Interviewer: A methionine in a loop stands out in this mostly helical site on a bacterial DNA repair protein, or possibly one domain of it. The binder is a nanobody, numbered sequentially rather than by an antibody scheme.

The target sequence is: MTVEQRHNAAMEKFFAEHPHLLAEIQSVKPAVIEACGLTVSEYREQQRSVVFFEAARRQGLDVTELVIRLVATSPEQAQEWRLDHQRKLAEALGMDWDEYRTLNRIAD

The starting nanobody is: EVQLVESGGGLVQPGRSLTLSCAASGFLLSMKHAGWYRQAPGKQRELVAAILGDNIYYADSVKGRFTISRDNAKNSIYLQMNSLRPEDTALYYCAAFSEAKDRLYWGQGTQVTVSS

This is the structural model for those sequences.
Amino acid sequence: MTVEQRHNAAMEKFFAEHPHLLAEIQSVKPAVIEACGLTVSEYREQQRSVVFFEAARRQGLDVTELVIRLVATSPEQAQEWRLDHQRKLAEALGMDWDEYRTLNRIAD
Amino acid sequence: EVQLVESGGGLVQPGRSLTLSCAASGFLLSMKHAGWYRQAPGKQRELVAAILGDNIYYADSVKGRFTISRDNAKNSIYLQMNSLRPEDTALYYCAAFSEAKDRLYWGQGTQVTVSS
């Protein structure tokens, strides 16, 4: 499962569990949306992301951690995905993995 | 769209201080994992300092002189640069990691020039 696939699955599950939040997004009239310079589809996708990110923040979680909690099917998969996220972060930042791991106290 | 906006660069004499600021415009890019890079003319861009959740990284060349900080309420990071040297002259970039896209977003850069 790719990071994008995990994220999309997490958002689907989240809104399935909170249908009132999706309904609020969909209640905004198209004319209001288009007056702001967005298509209806762009607005609704943007607002789904906003609401999802707020849910993570309200729980004191990283977005990645919320995704893992919603989608991972075992504790072993969850831990594998947490480690993968940290490796990708180190790579994106241009940090040596051993230096990153020592700084963040990550065991092998 | 997400934008990172740096400010605070300028021309200063050696030994002086500057503070750089970077703010994310737009709600969707958290500064939880973010940092400062620099690129001097003819050199590769290098990581100067980063905040990684609750942990802080500094390149050896700036330890003890530079301090990175984050203000979550303003969705901003800062770089306090003390005891500036001519070799700190570079274009300084803010970058933030997007967990949704698994990549860095970059600002346009702010110039710091340290010269007599």

How do the two meet?

Designer: Every structure and binding effect here is a computer prediction, not a measurement. That methionine, target M95, lies against binder L47, L52 and Y57. Nearby, target L89, A92 and L93 form a nonpolar patch covered by binder H33, Y37, L52, F97 and L104. CDR1 also reaches target S49, V50 and F53, while CDR3 makes polar contacts around target T64 and K88.

Interviewer: What happens with N55->G, in CDR2?

Designer: It is predicted to bind worse, so the starting design stays the parent, the best design so far. Binder N55 rests on target L103 and hydrogen-bonds to target N104, whereas the glycine variant has no reliable pose. Losing the amide probably costs that bond, and glycine may also loosen the loop.

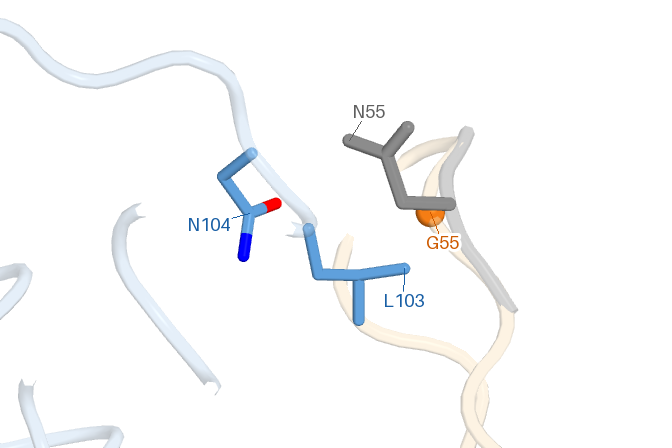
N55->G is overlaid on the parent's pose, with the old side chain gray, the new residue orange, and target L103 and N104 blue. These views use one predicted model apiece and draw its polar contacts as dashes; the text goes by what most predictions agree on, which may be fewer bonds.

Interviewer: And D102->E + L104->Y, both in CDR3?

Designer: That gives a poorer predicted binder. In the parent, D102 touches target V3 and forms a salt bridge with target K88, while L104 covers target A92 and L93. Both replacements are larger and may not fit, but the variant cannot be placed with confidence, and neither mutation can be singled out.

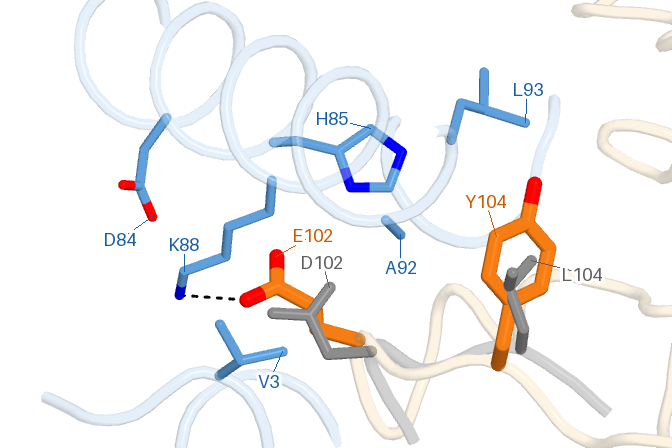
D102->E + L104->Y is shown with target V3, K88, A92 and L93.

Interviewer: How does F27->W + L104->I fare?

Designer: Predicted binding is about the same, and the parent stays. In CDR1, tryptophan keeps the phenylalanine's contact with target V50 and adds target Q46 and S49, but binder L28 loses its own contact with S49. Isoleucine covers target A92 and L93 as leucine does. It looks like packing redistributed without a net gain.

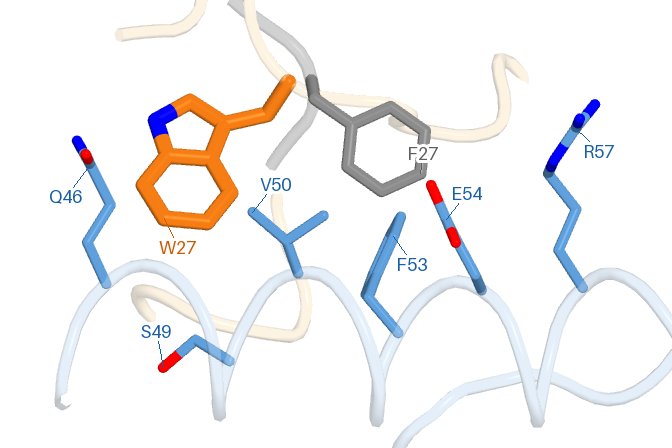
F27->W appears beside target Q46, S49, V50 and F53.

Interviewer: What about L52->V + F97->Y?

Designer: This is a better predicted binder, and both mutations carry forward. In CDR2, the smaller valine keeps target L93 and Y100 but gives up target M95, as does binder L47. In CDR3, tyrosine keeps the ring against target L89 and A92 and also reaches target H85. A hydroxyl may suit that polar border, though the gain could come from either mutation.

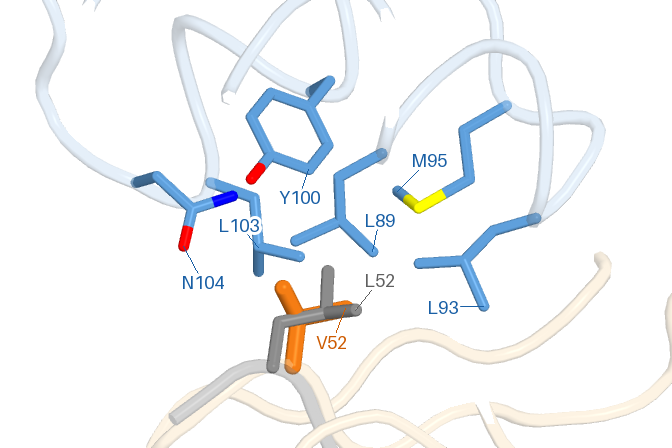
L52->V is shown among target L89, L93, M95 and Y100.

Interviewer: From that parent, what does Y57->K + Y97->I do?

Designer: The pair is predicted to bind worse and is dropped. It removes two aromatic rings, one on target M95 and one on target H85, L89 and A92. No dependable pose emerges, so I can only infer that a charged lysine and a short isoleucine cover those surfaces less well.

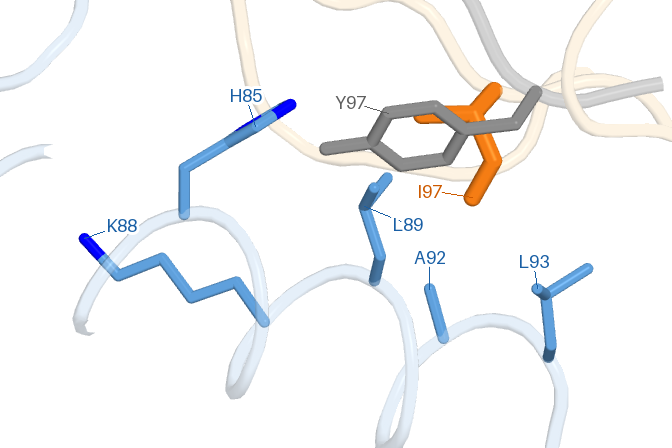
Y97->I is drawn with target H85, L89 and A92.

Interviewer: Suppose the step is S30->K + Y57->L.

Designer: Then the design is a far poorer predicted binder. Binder S30, in CDR1, has no stable target contact to lose, while Y57 lies on target M95. That makes the lost ring the likelier cause, but the new arrangement is unresolved and the added charge could matter too.

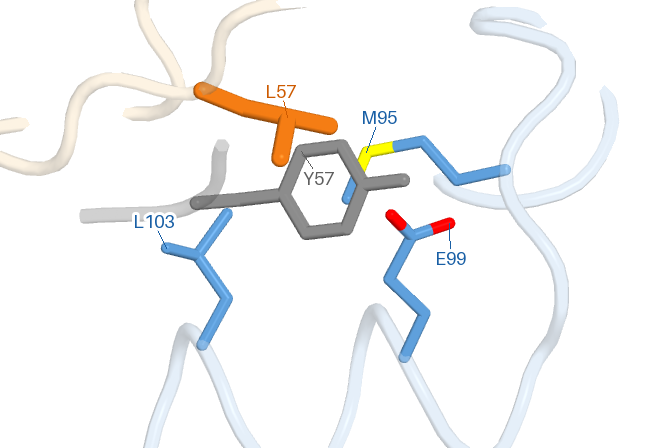
Y57->L appears with target M95, E99 and L103.

Interviewer: And Y57->V + E99->D?

Designer: It is predicted to bind far worse, with no trustworthy pose. The binder's E99, in CDR3, hydrogen-bonds to the backbone of target V63 and T64 and to the T64 side chain, and leans on target H85. It also sits near target D62, another negative charge. Aspartate keeps that charge with less reach, while valine removes the ring from target M95. Either could hurt.

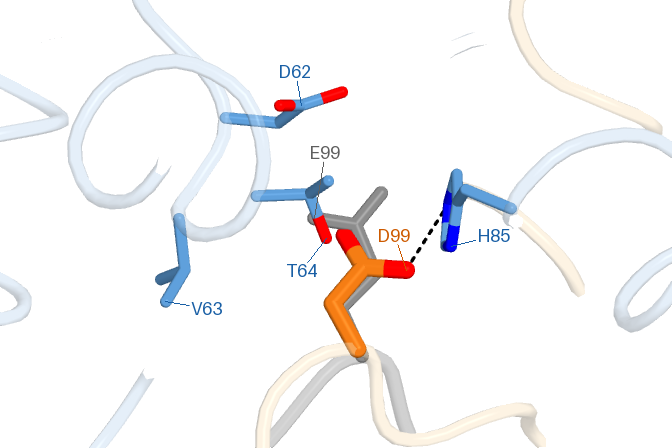
Binder E99->D is shown near target D62, V63, T64 and H85.

Interviewer: What does L104->R do by itself?

Designer: It makes a much poorer predicted binder. The parent's leucine sits against target A92, and the arginine variant has no well-defined placement. A long, charged side chain is probably costly to bury against this nonpolar part of the helix.

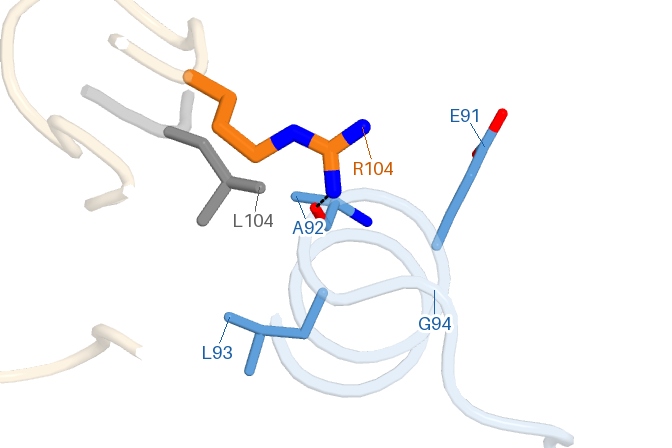
L104->R is drawn beside target E91, A92, L93 and G94.

Interviewer: And Y57->I alone?

Designer: That one is predicted to bind far worse. The tyrosine's contact with target M95 gives way to an uncertain pose, and this time no second mutation shares the blame. Isoleucine is hydrophobic, so that property alone seems insufficient. Methionine often lies favorably against an aromatic face, which a branched chain cannot offer.

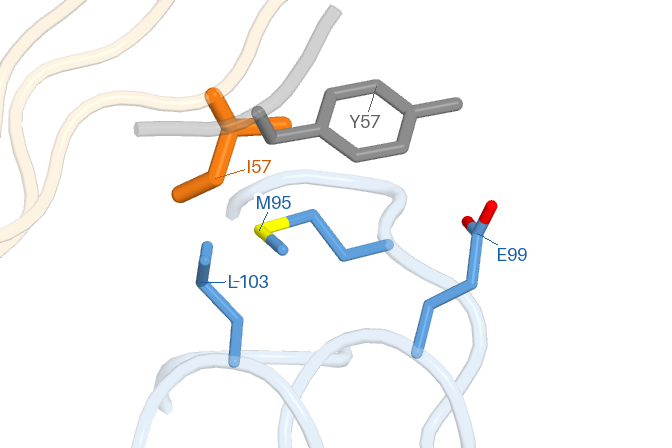
Y57->I is shown beside target M95, E99 and L103.

Interviewer: Where does V52->I + L104->F land?

Designer: Below the parent, as a poorer predicted binder. Binder V52 touches target L93 and Y100, and binder L104 touches target A92. Both mutations add bulk around the same patch, so crowding is plausible, but without a reliable structure I cannot assign it to either.

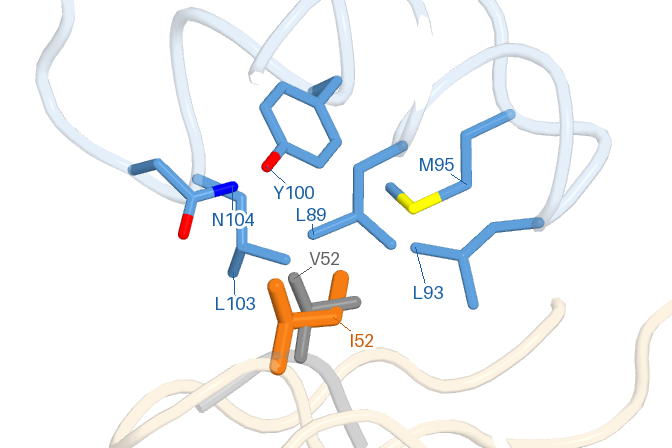
V52->I appears among target L89, L93, M95 and Y100.

Interviewer: What comes of F27->I + E99->N?

Designer: Predicted binding hardly changes, so neither is kept. Isoleucine loses the phenylalanine's hold on target V50. Asparagine removes the negative charge beside target D62 and hydrogen-bonds to it and to target T64, but the glutamate's backbone bonds disappear, as does the salt bridge from binder K32 to D62. Gains and losses may cancel.

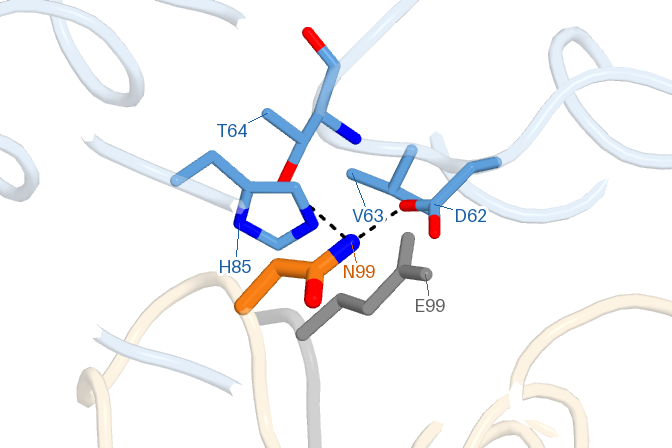
Binder E99->N is drawn with target D62, V63, T64 and H85.

Interviewer: How about L28->N + L104->V?

Designer: The variant is predicted to bind worse. In CDR1, asparagine keeps the leucine's contact with target S49 and adds target F53, while valine still meets target A92. Binder F27 also gains target Q46, and binder E99 gains a hydrogen bond to target H85. These contacts do not explain the decline, though both mutations reduce nonpolar surface.

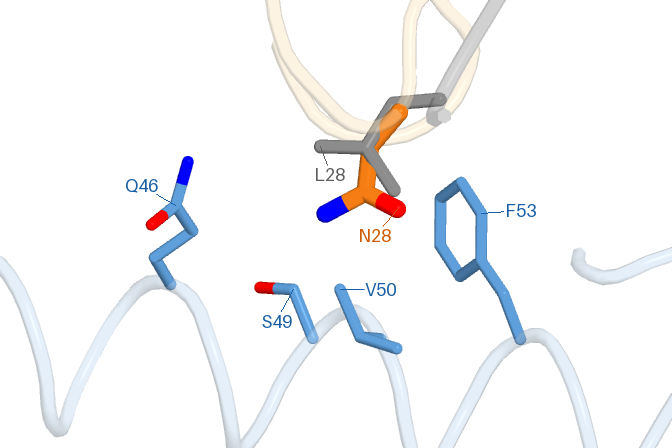
L28->N is shown with target Q46, S49, V50 and F53.

Interviewer: What is the effect of the binder's E99->V?

Designer: It is predicted to bind better and becomes the parent. Valine only grazes target V3, T64 and H85. The glutamate's hydrogen bonds are gone, along with the salt bridge between binder K32 and target D62. My inference is that holding an acid near D62 costs more than those bonds repay. Asparagine also removes the charge, but its effect is mixed with that of F27->I.

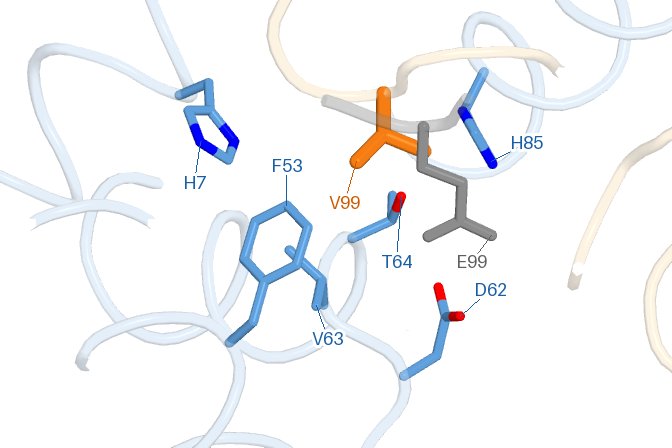
Binder E99->V appears near target D62, V63, T64 and H85.

Interviewer: With that in place, what about Y57->L + V99->Y?

Designer: The result is a far poorer predicted binder with no settled pose. The ring on target M95 is removed, and a bulky tyrosine replaces a valine that only brushes the target. Since other losses of the ring at binder 57 also fare badly, this says little about tyrosine at binder 99.

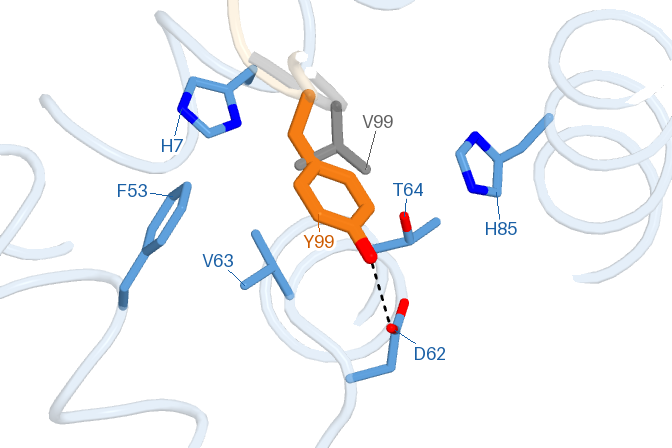
V99->Y is drawn among target H7, F53, D62, T64 and H85.

Interviewer: And Y57->F + L104->I?

Designer: Together they are predicted to bind worse. Phenylalanine keeps target M95 and adds target E99 and L103, and binder N55 gains packing against target N104. However, isoleucine only skims target A92 and L93, where leucine rests firmly on A92, and binder K101 loses a salt bridge to target E4. The drop is milder than with Y57->I, which fits a role for the ring, but it cannot be pinned on the missing hydroxyl.

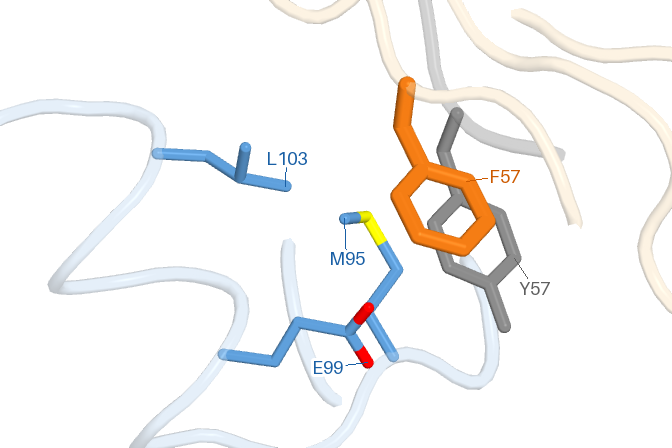
Y57->F is shown with target M95, E99 and L103.

Interviewer: Within CDR3, what does Y97->L + A100->W give?

Designer: A poorer predicted binder. Leucine keeps target L89 but loses the tyrosine's contact with target A92. Tryptophan touches target H7, as alanine does, and extends to target M11 and S49. Meanwhile binder K101 loses its salt bridge to target E4, and binder D102 leaves target V3. The loop may be shifting at the expense of existing contacts.

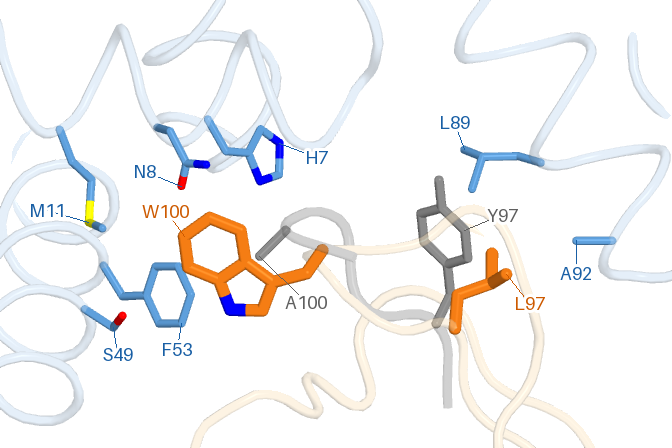
Y97->L + A100->W appears with target H7, M11, S49, L89 and A92.

Interviewer: What about I56->W, in CDR2?

Designer: It is predicted to bind about as well as the parent, which stays. Either side chain makes only glancing contact with target L103, so the larger ring apparently finds little extra surface to cover.

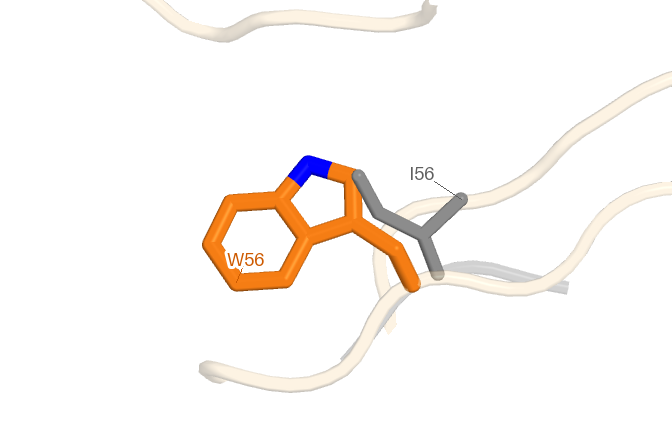
I56->W is shown with no target residue close enough to draw.

Interviewer: And V52->I + D102->A?

Designer: This is a far better predicted binder, and both mutations are kept. Isoleucine holds target L93 and Y100, though it lacks the contact with target L89 that valine has in this parent. Alanine touches target V3 just as aspartate does. Elsewhere, binder N55 gains packing on target N104, and binder Y57 on target E99.

Those modest changes do not fully explain so large a gain. Isoleucine may settle CDR2, and alanine may spare the cost of burying an acid that no longer pairs with target K88. Neither is isolated, and V52->I also appears in a poorer predicted binder alongside L104->F.

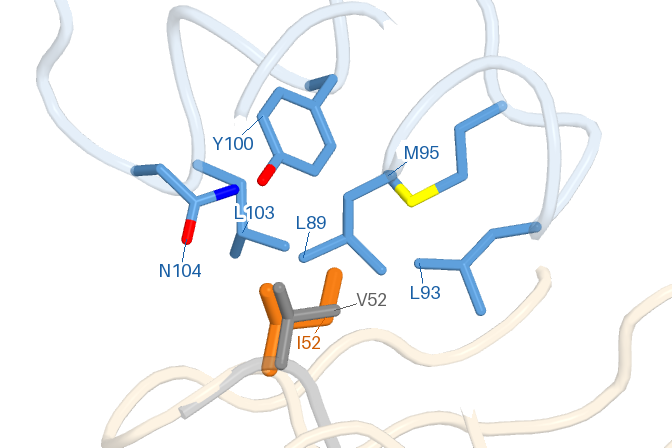
V52->I is drawn with target L89, L93, Y100 and N104.

Interviewer: Which design ranks highest overall?

Designer: That one, which is predicted to bind far better than the start and has a confidently modelled interface. Relative to the start, it carries L52->I + F97->Y + E99->V + D102->A.

Its sequence is: EVQLVESGGGLVQPGRSLTLSCAASGFLLSMKHAGWYRQAPGKQRELVAAIIGDNIYYADSVKGRFTISRDNAKNSIYLQMNSLRPEDTALYYCAAYSVAKARLYWGQGTQVTVSS

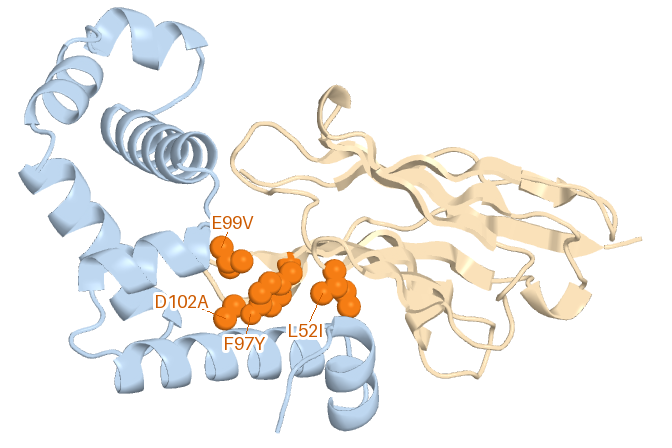
The final complex shows the target in pale blue and the binder in pale orange, with side chains that differ from the start as orange spheres.

Interviewer: So what does this target want from a binder?

Designer: The predictions favor closely fitted nonpolar cover over target L89, A92, L93 and M95. The clearest preferences in the binder are tyrosine at 57 against target M95, leucine at 104 against target A92 and L93, and asparagine at 55 bonding to target N104. With support only from paired mutations, they also favor isoleucine at 52, tyrosine at 97 and alanine at 102. At binder 99, near target D62, neutral valine is preferred to glutamate. Binder H33, Y37 and L47 complete the cover, and K101 pairs with target E4, though none of these is varied.

The things to avoid in the binder are a nonaromatic residue at 57, glycine at 55, an acid at 99, and arginine or possibly a large ring at 104. Designs with tryptophan at 27, 56 or 100 show no predicted gain, even where it touches more of the target.